# A helical minibinder against a Sutterella PIN family protein

A tryptophan at the end of a helix is the landmark of this site, with two phenylalanines close by and a charged loop just after it. The target is a putative PIN family toxin component of a Sutterella toxin-antitoxin system, possibly one domain of the full protein.

Target sequence: MISPRLHAAAAELASRTIPGEGFQTPHIVLDTHIVMECFFWKDGKAMPLKAAIESGRIRLAASRDAFLELAGVLSRPQFGLSEEAVEAILRHTAQFSDFASPELLESAAEGISVRCRDPEDQKFLTLAGAAKARALVTRDRLLFKATKKMRRAGIEPASPESLPEILPDLFGG

Starting binder, 81 residues: REEEIKELAKKFSEAVGGPESYNIFLSVLEKGAEKGFNNQQDLVDALKKVDASSLSEKKKKDAKLVIKSMYGTYEIEQELQ

All structures here are models, and whether a substitution strengthens, weakens or preserves binding is decided by computation, not measurement.

The starting binder engages through helix 4. Its Leu65, Lys68 and Ser69 gather around the target's Trp41, Thr73 and Glu77 hydrogen bond to the Phe79 to Ser82 stretch, and Glu75 pairs with Lys42. Ile76 and Leu80 lie against the target helix bearing Ala85. Each trial alters the parent, meaning the best design so far.

## Trial 1: K68D

The K68D variant is predicted to bind far less strongly. The parent's Lys68 lies against the target's Trp41 and forms a salt bridge with Asp43. The variant has no reliable pose, but aspartate would plausibly reach less of the ring and put like charges together.

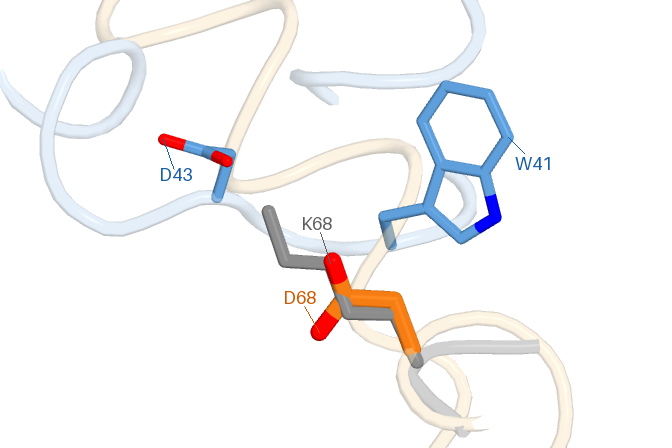
K68D near Trp41 and Asp43, overlaid on the parent's pose, with the old side chain gray, the new one orange and target residues blue. These views use one predicted model apiece and draw its polar contacts as dashes; the text follows the consensus of the predictions, so the two can differ.

## Trial 2: S69L and E77M

Together, S69L and E77M are expected to impair binding severely. Binder Ser69 nestles against Phe40 and Phe79 and hydrogen bonds to Trp41, while Glu77 hydrogen bonds to Ser82, including its backbone. The model cannot place the variant with confidence. Neither new side chain could replace those bonds, though either substitution might be responsible.

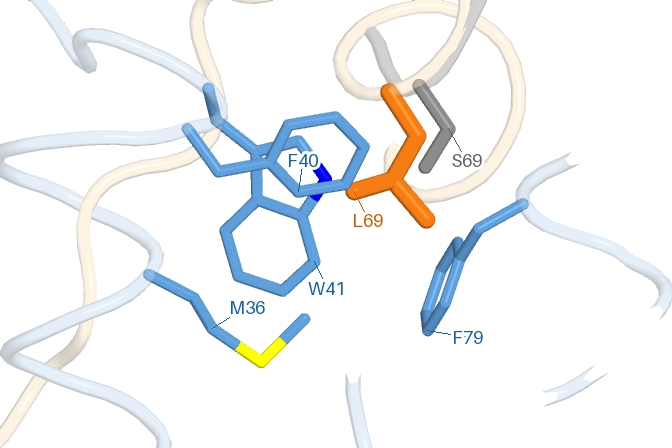
S69L overlaid on the parent's pose, with Phe40, Trp41 and Phe79.

## Trial 3: E75G

With E75G, the binder likely ranks far below the parent in predicted binding. Glu75 rests against the target's Lys42 and pairs with its charge. Glycine can do neither and tends to loosen helices, which may be why no dependable pose emerges.

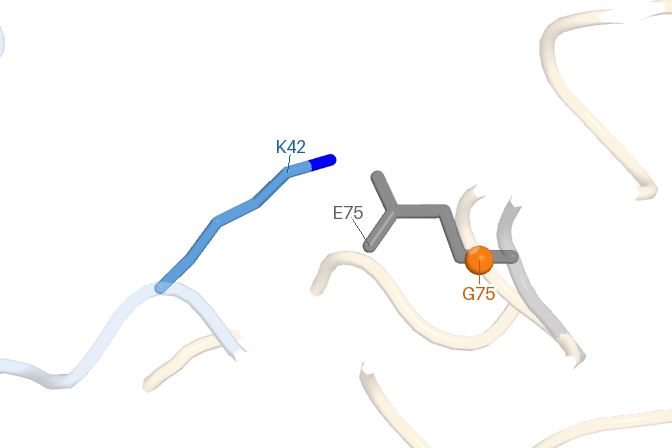
E75G beside the target's Lys42.

## Trial 4: L80R

With L80R applied, modelled binding is sharply reduced. Leu80 covers the target's Glu84 and Ala85. Arginine might seem a natural partner for that glutamate, yet the variant finds no convincing pose, suggesting that leucine's fit matters more than a possible charge pair.

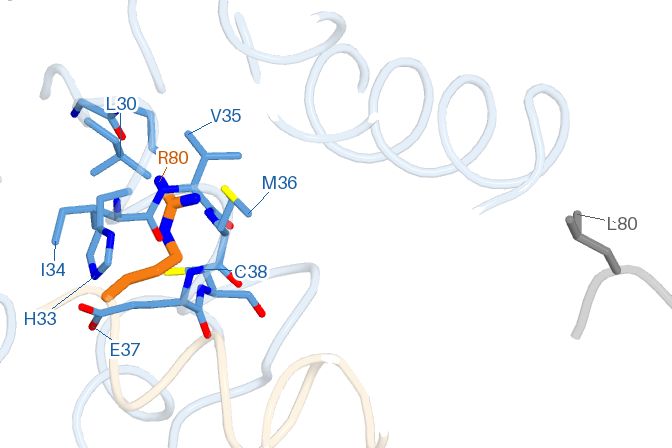
L80R overlaid on the parent's pose, with target residues Leu30 to Cys38.

## Trial 5: L65N and S69K

The variant carrying L65N and S69K is expected to bind much more weakly. Leu65 gives the target's Trp41 a nonpolar neighbour, and Ser69 sits among the aromatic rings. The new pose is uncertain. Asparagine may cover the tryptophan poorly, or lysine may crowd the serine's niche, and the trial cannot separate the two.

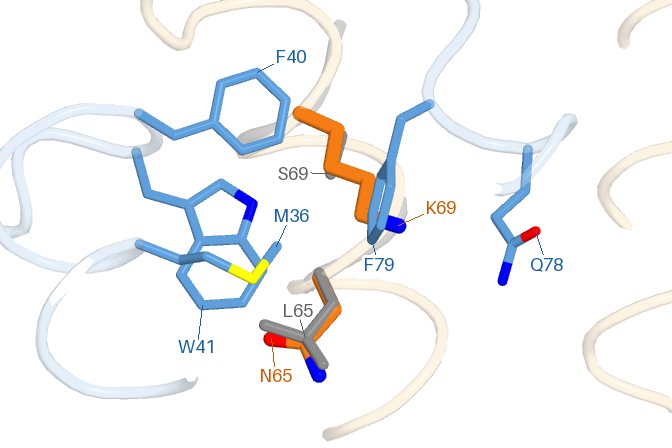
S69K and L65N overlaid on the parent's pose, with Phe40, Trp41 and Phe79.

## Trial 6: S69Q and I76L

S69Q with I76L is predicted to weaken binding greatly, leaving no trustworthy pose. The parent's Ile76 fits against the target's Phe40, Ala85 and Ile89, and leucine branches differently. Every replacement of Ser69 so far is larger, hinting at tight space, but each comes with a second substitution.

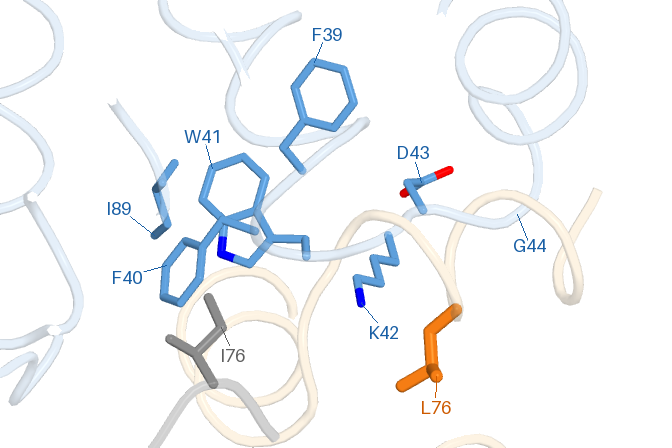
I76L overlaid on the parent's pose, with Phe40, Trp41 and Ile89.

## Trial 7: E75W

With E75W, the binder's computed standing falls far below the parent's, and its placement is unresolved. Tryptophan could in principle lie along the target's Lys42, but it lacks the charge of Glu75. Bulk apparently cannot stand in for the salt bridge.

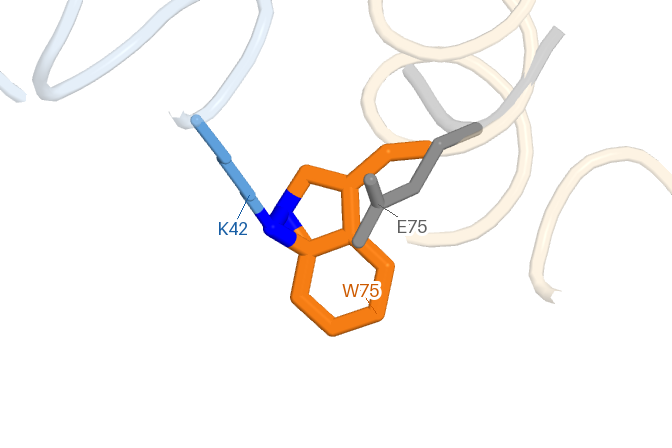
E75W next to Lys42 of the target.

## Trial 8: L80V

With L80V applied, predicted binding is roughly maintained. The binder adopts a different pose, however, in which Val80 has no lasting contact with the target, whereas Leu80 touches Glu84 and Ala85. The tie therefore does not show that valine does leucine's job, and the parent is kept.

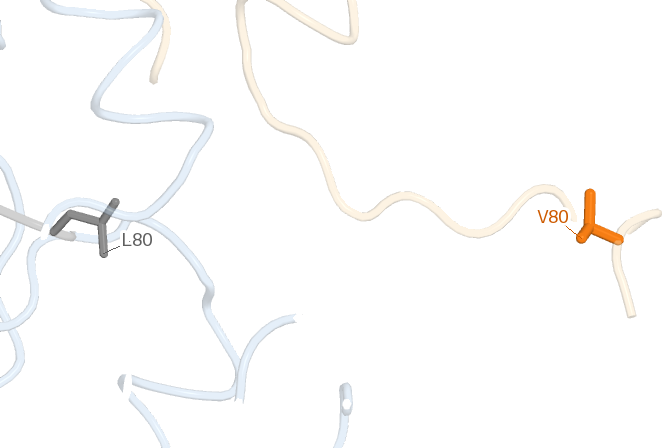
L80V with the old binder overlaid on the new pose, where no target residue is near enough to draw.

## Trial 9: I76A

The I76A variant is computed to bind far less strongly and has no secure pose. Alanine presumably leaves a gap where Ile76 meets the target's Phe40, Ala85 and Ile89. Tested alone, this substitution points to a need for nonpolar bulk here.

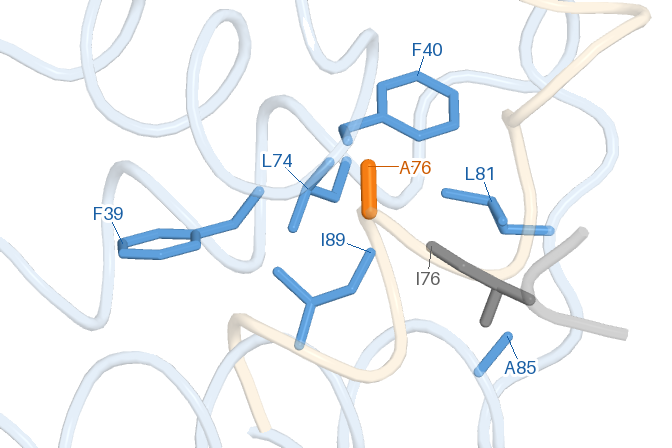
I76A overlaid on the parent's pose, with Phe40, Ala85 and Ile89.

## Trial 10: E75D

E75D is predicted to damage binding badly, and the model settles on no pose. Aspartate keeps the charge that Glu75 offers the target's Lys42 but is one methylene shorter and less suited to a helix. Charge alone seems insufficient without glutamate's reach or helical preference.

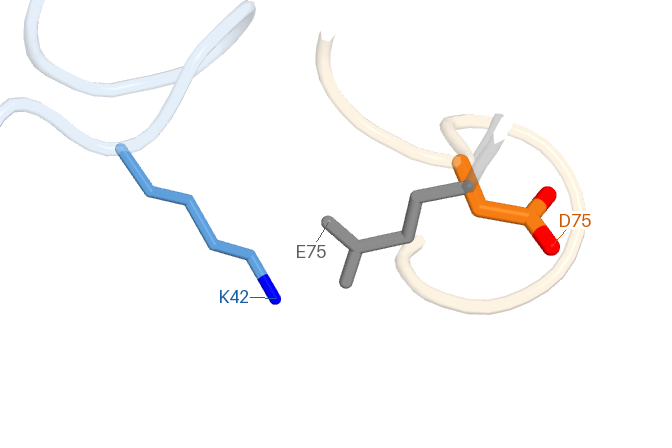
E75D with the target's Lys42.

## Trial 11: K68F

With K68F, the binder is expected to rank far beneath the parent. Phenylalanine might stack on the target's Trp41, but no credible pose supports that. Like aspartate, it gives up the flexible chain and the Asp43 salt bridge of Lys68, and either loss could matter.

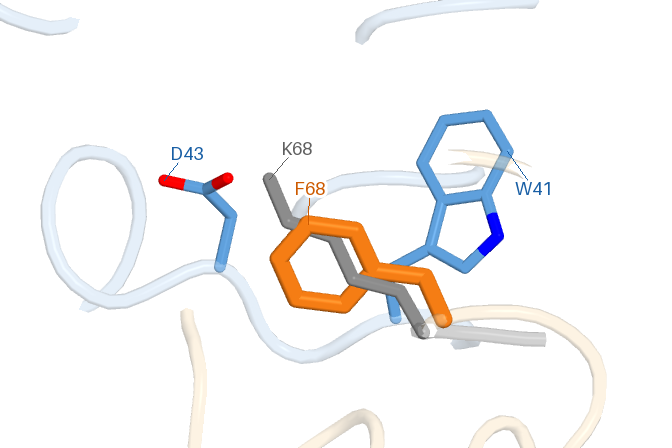
K68F overlaid on the parent's pose, with Trp41 and Asp43.

## Trial 12: E75R and E79Y

With E75R and E79Y applied, computed binding drops steeply and the pose becomes unreliable. Binder Glu75 pairs with the target's Lys42, which Glu79 only grazes. The variant removes both acids and adds a positive charge, so repulsion is plausible, although neither substitution is isolated.

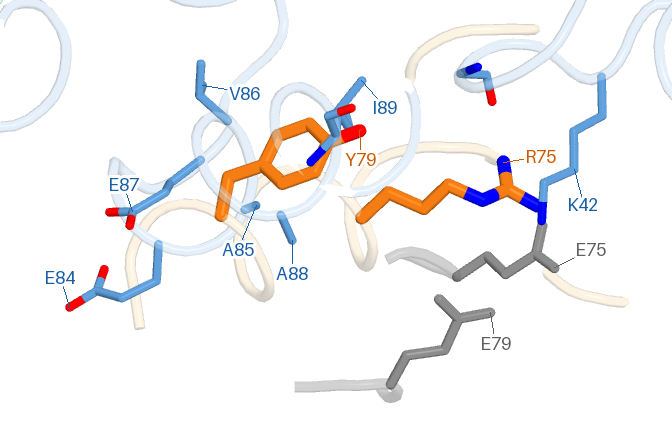
E75R and E79Y overlaid on the parent's pose, with Phe40, Lys42 and Glu84 to Ile89.

## Trial 13: L80F

The L80F variant is predicted to bind much less tightly, with no well-defined pose. Phenylalanine keeps position 80 nonpolar, but its rigid ring may sit poorly where leucine meets the target's Glu84 and Ala85.

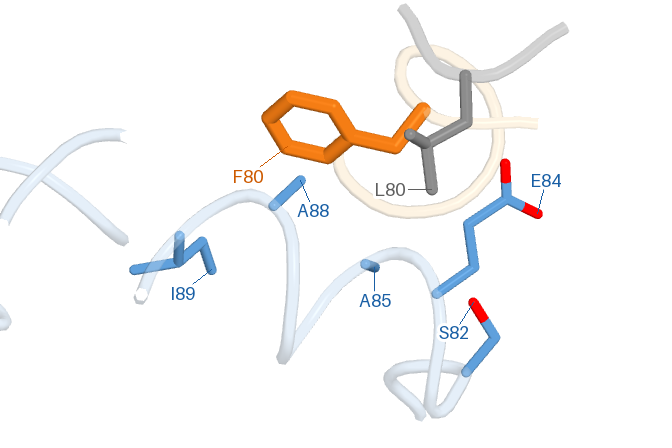
L80F near Glu84, Ala85, Ala88 and Ile89.

## Trial 14: L80M

L80M is expected to impair binding heavily, again without a firm pose. Methionine is close to leucine in volume, but longer and unbranched. With arginine and phenylalanine faring as poorly, the target's Glu84 and Ala85 surface seems to disfavor side chains that extend beyond leucine.

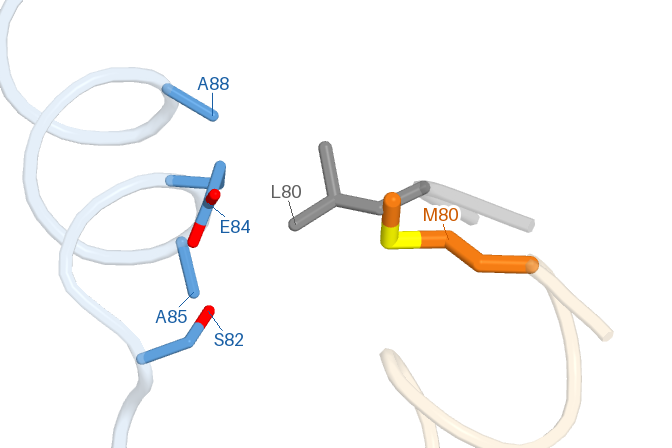
L80M overlaid on the parent's pose, with Ser82, Glu84, Ala85 and Ala88.

## Trial 15: F12Q

With F12Q, the binder ranks above the parent in predicted binding. Phe12, on helix 1, merely brushes the target's Gln78, whereas Gln12 lies against it and hydrogen bonds to its backbone. Binder Ala15 also comes to touch Gln78, while Ser69 loses its bond to Trp41. The amide appears to give helix 1 a foothold that a phenyl ring cannot. This variant becomes the parent.

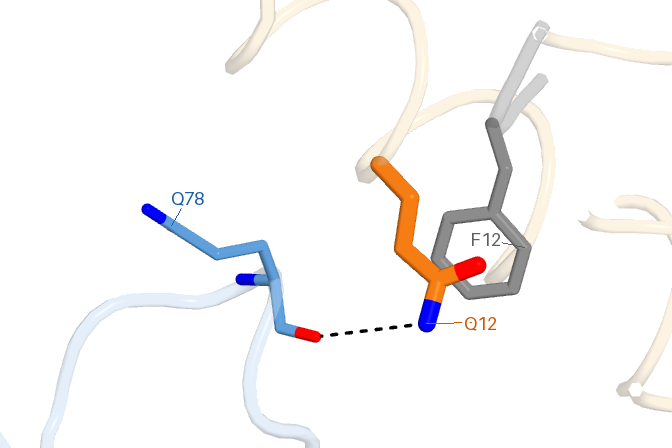
F12Q beside the target's Gln78.

## Trial 16: E34D

With E34D applied, binding is predicted to be greatly reduced. Position 34, on helix 2, makes no persistent target contact with either side chain. Binder Ser69 regains its bond to Trp41, and Glu77 loses its bond to the Ser82 backbone. These shifts hardly explain so large a drop, though aspartate may unsettle the helix. The F12Q parent stays.

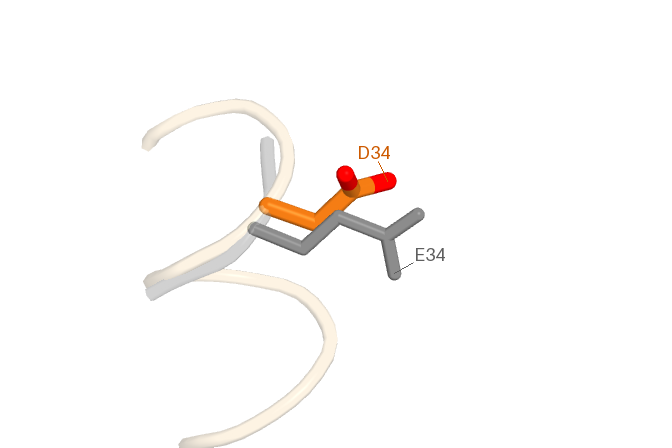
E34D, with no target residue near enough to draw.

## Trial 17: K10E and G72S

The variant with K10E and G72S is predicted to bind more strongly. Position 10, on helix 1, stays clear of the target. Gly72 scarcely reaches Phe40 and Trp41, but Ser72 rests on Phe40 and hydrogen bonds to its backbone. Elsewhere, the Leu65 backbone gains a bond to Trp41 and Ile76 picks up packing on Phe40, while Lys68 loses both Trp41 and Asp43.

The serine offers the more direct explanation, but without single variants neither substitution can take the credit. Both are carried forward.

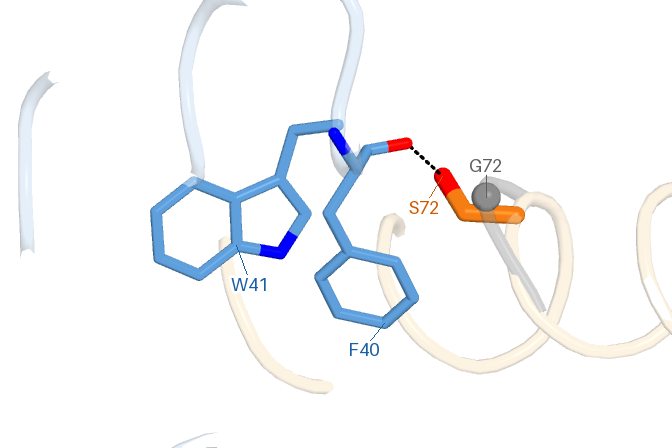
G72S beside the target's Phe40 and Trp41.

## The final design

The best design overall combines K10E, F12Q and G72S. It is predicted to bind far better than the start, with a confidently modelled interface that includes the bond from Ser69 to Trp41.

Final sequence: REEEIKELAEKQSEAVGGPESYNIFLSVLEKGAEKGFNNQQDLVDALKKVDASSLSEKKKKDAKLVIKSMYSTYEIEQELQ

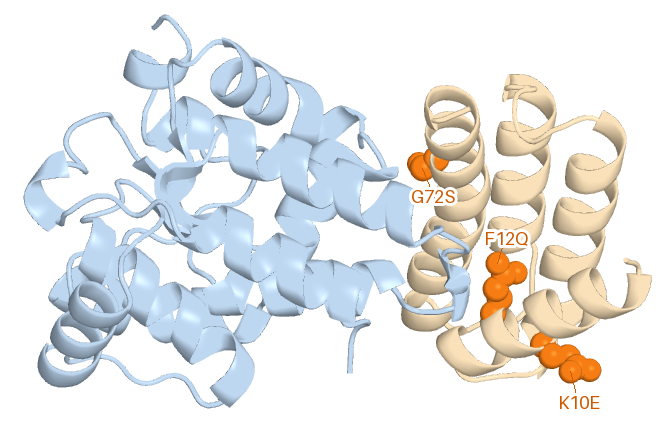
The final complex, with the target pale blue, the binder pale orange and side chains differing from the start as orange spheres.

## What this target wants

The predictions favor a closely fitted helix 4, with Leu65 on the target's Trp41, Ile76 on Phe40, Ala85 and Ile89, and leucine at 80 over Glu84 and Ala85. Small hydroxyl side chains at 69, 72 and 73 combine packing with hydrogen bonds to Trp41 and the backbones of Phe40 and Phe79, respectively. Glutamate is favored at 75 for Lys42, Glu77 supplies bonds to Ser82, and glutamine at 12 adds a hold on Gln78.

The models argue against trimming Ile76 to alanine, lengthening Leu80, or replacing Glu75, even with aspartate. Enlarging Ser69 also looks risky, though it is never tested alone. Lysine at 68 is preferred to aspartate or phenylalanine in the starting design, yet its salt bridge is absent from the final one. Even away from the interface, as at Glu34, a conservative substitution can carry a large predicted cost.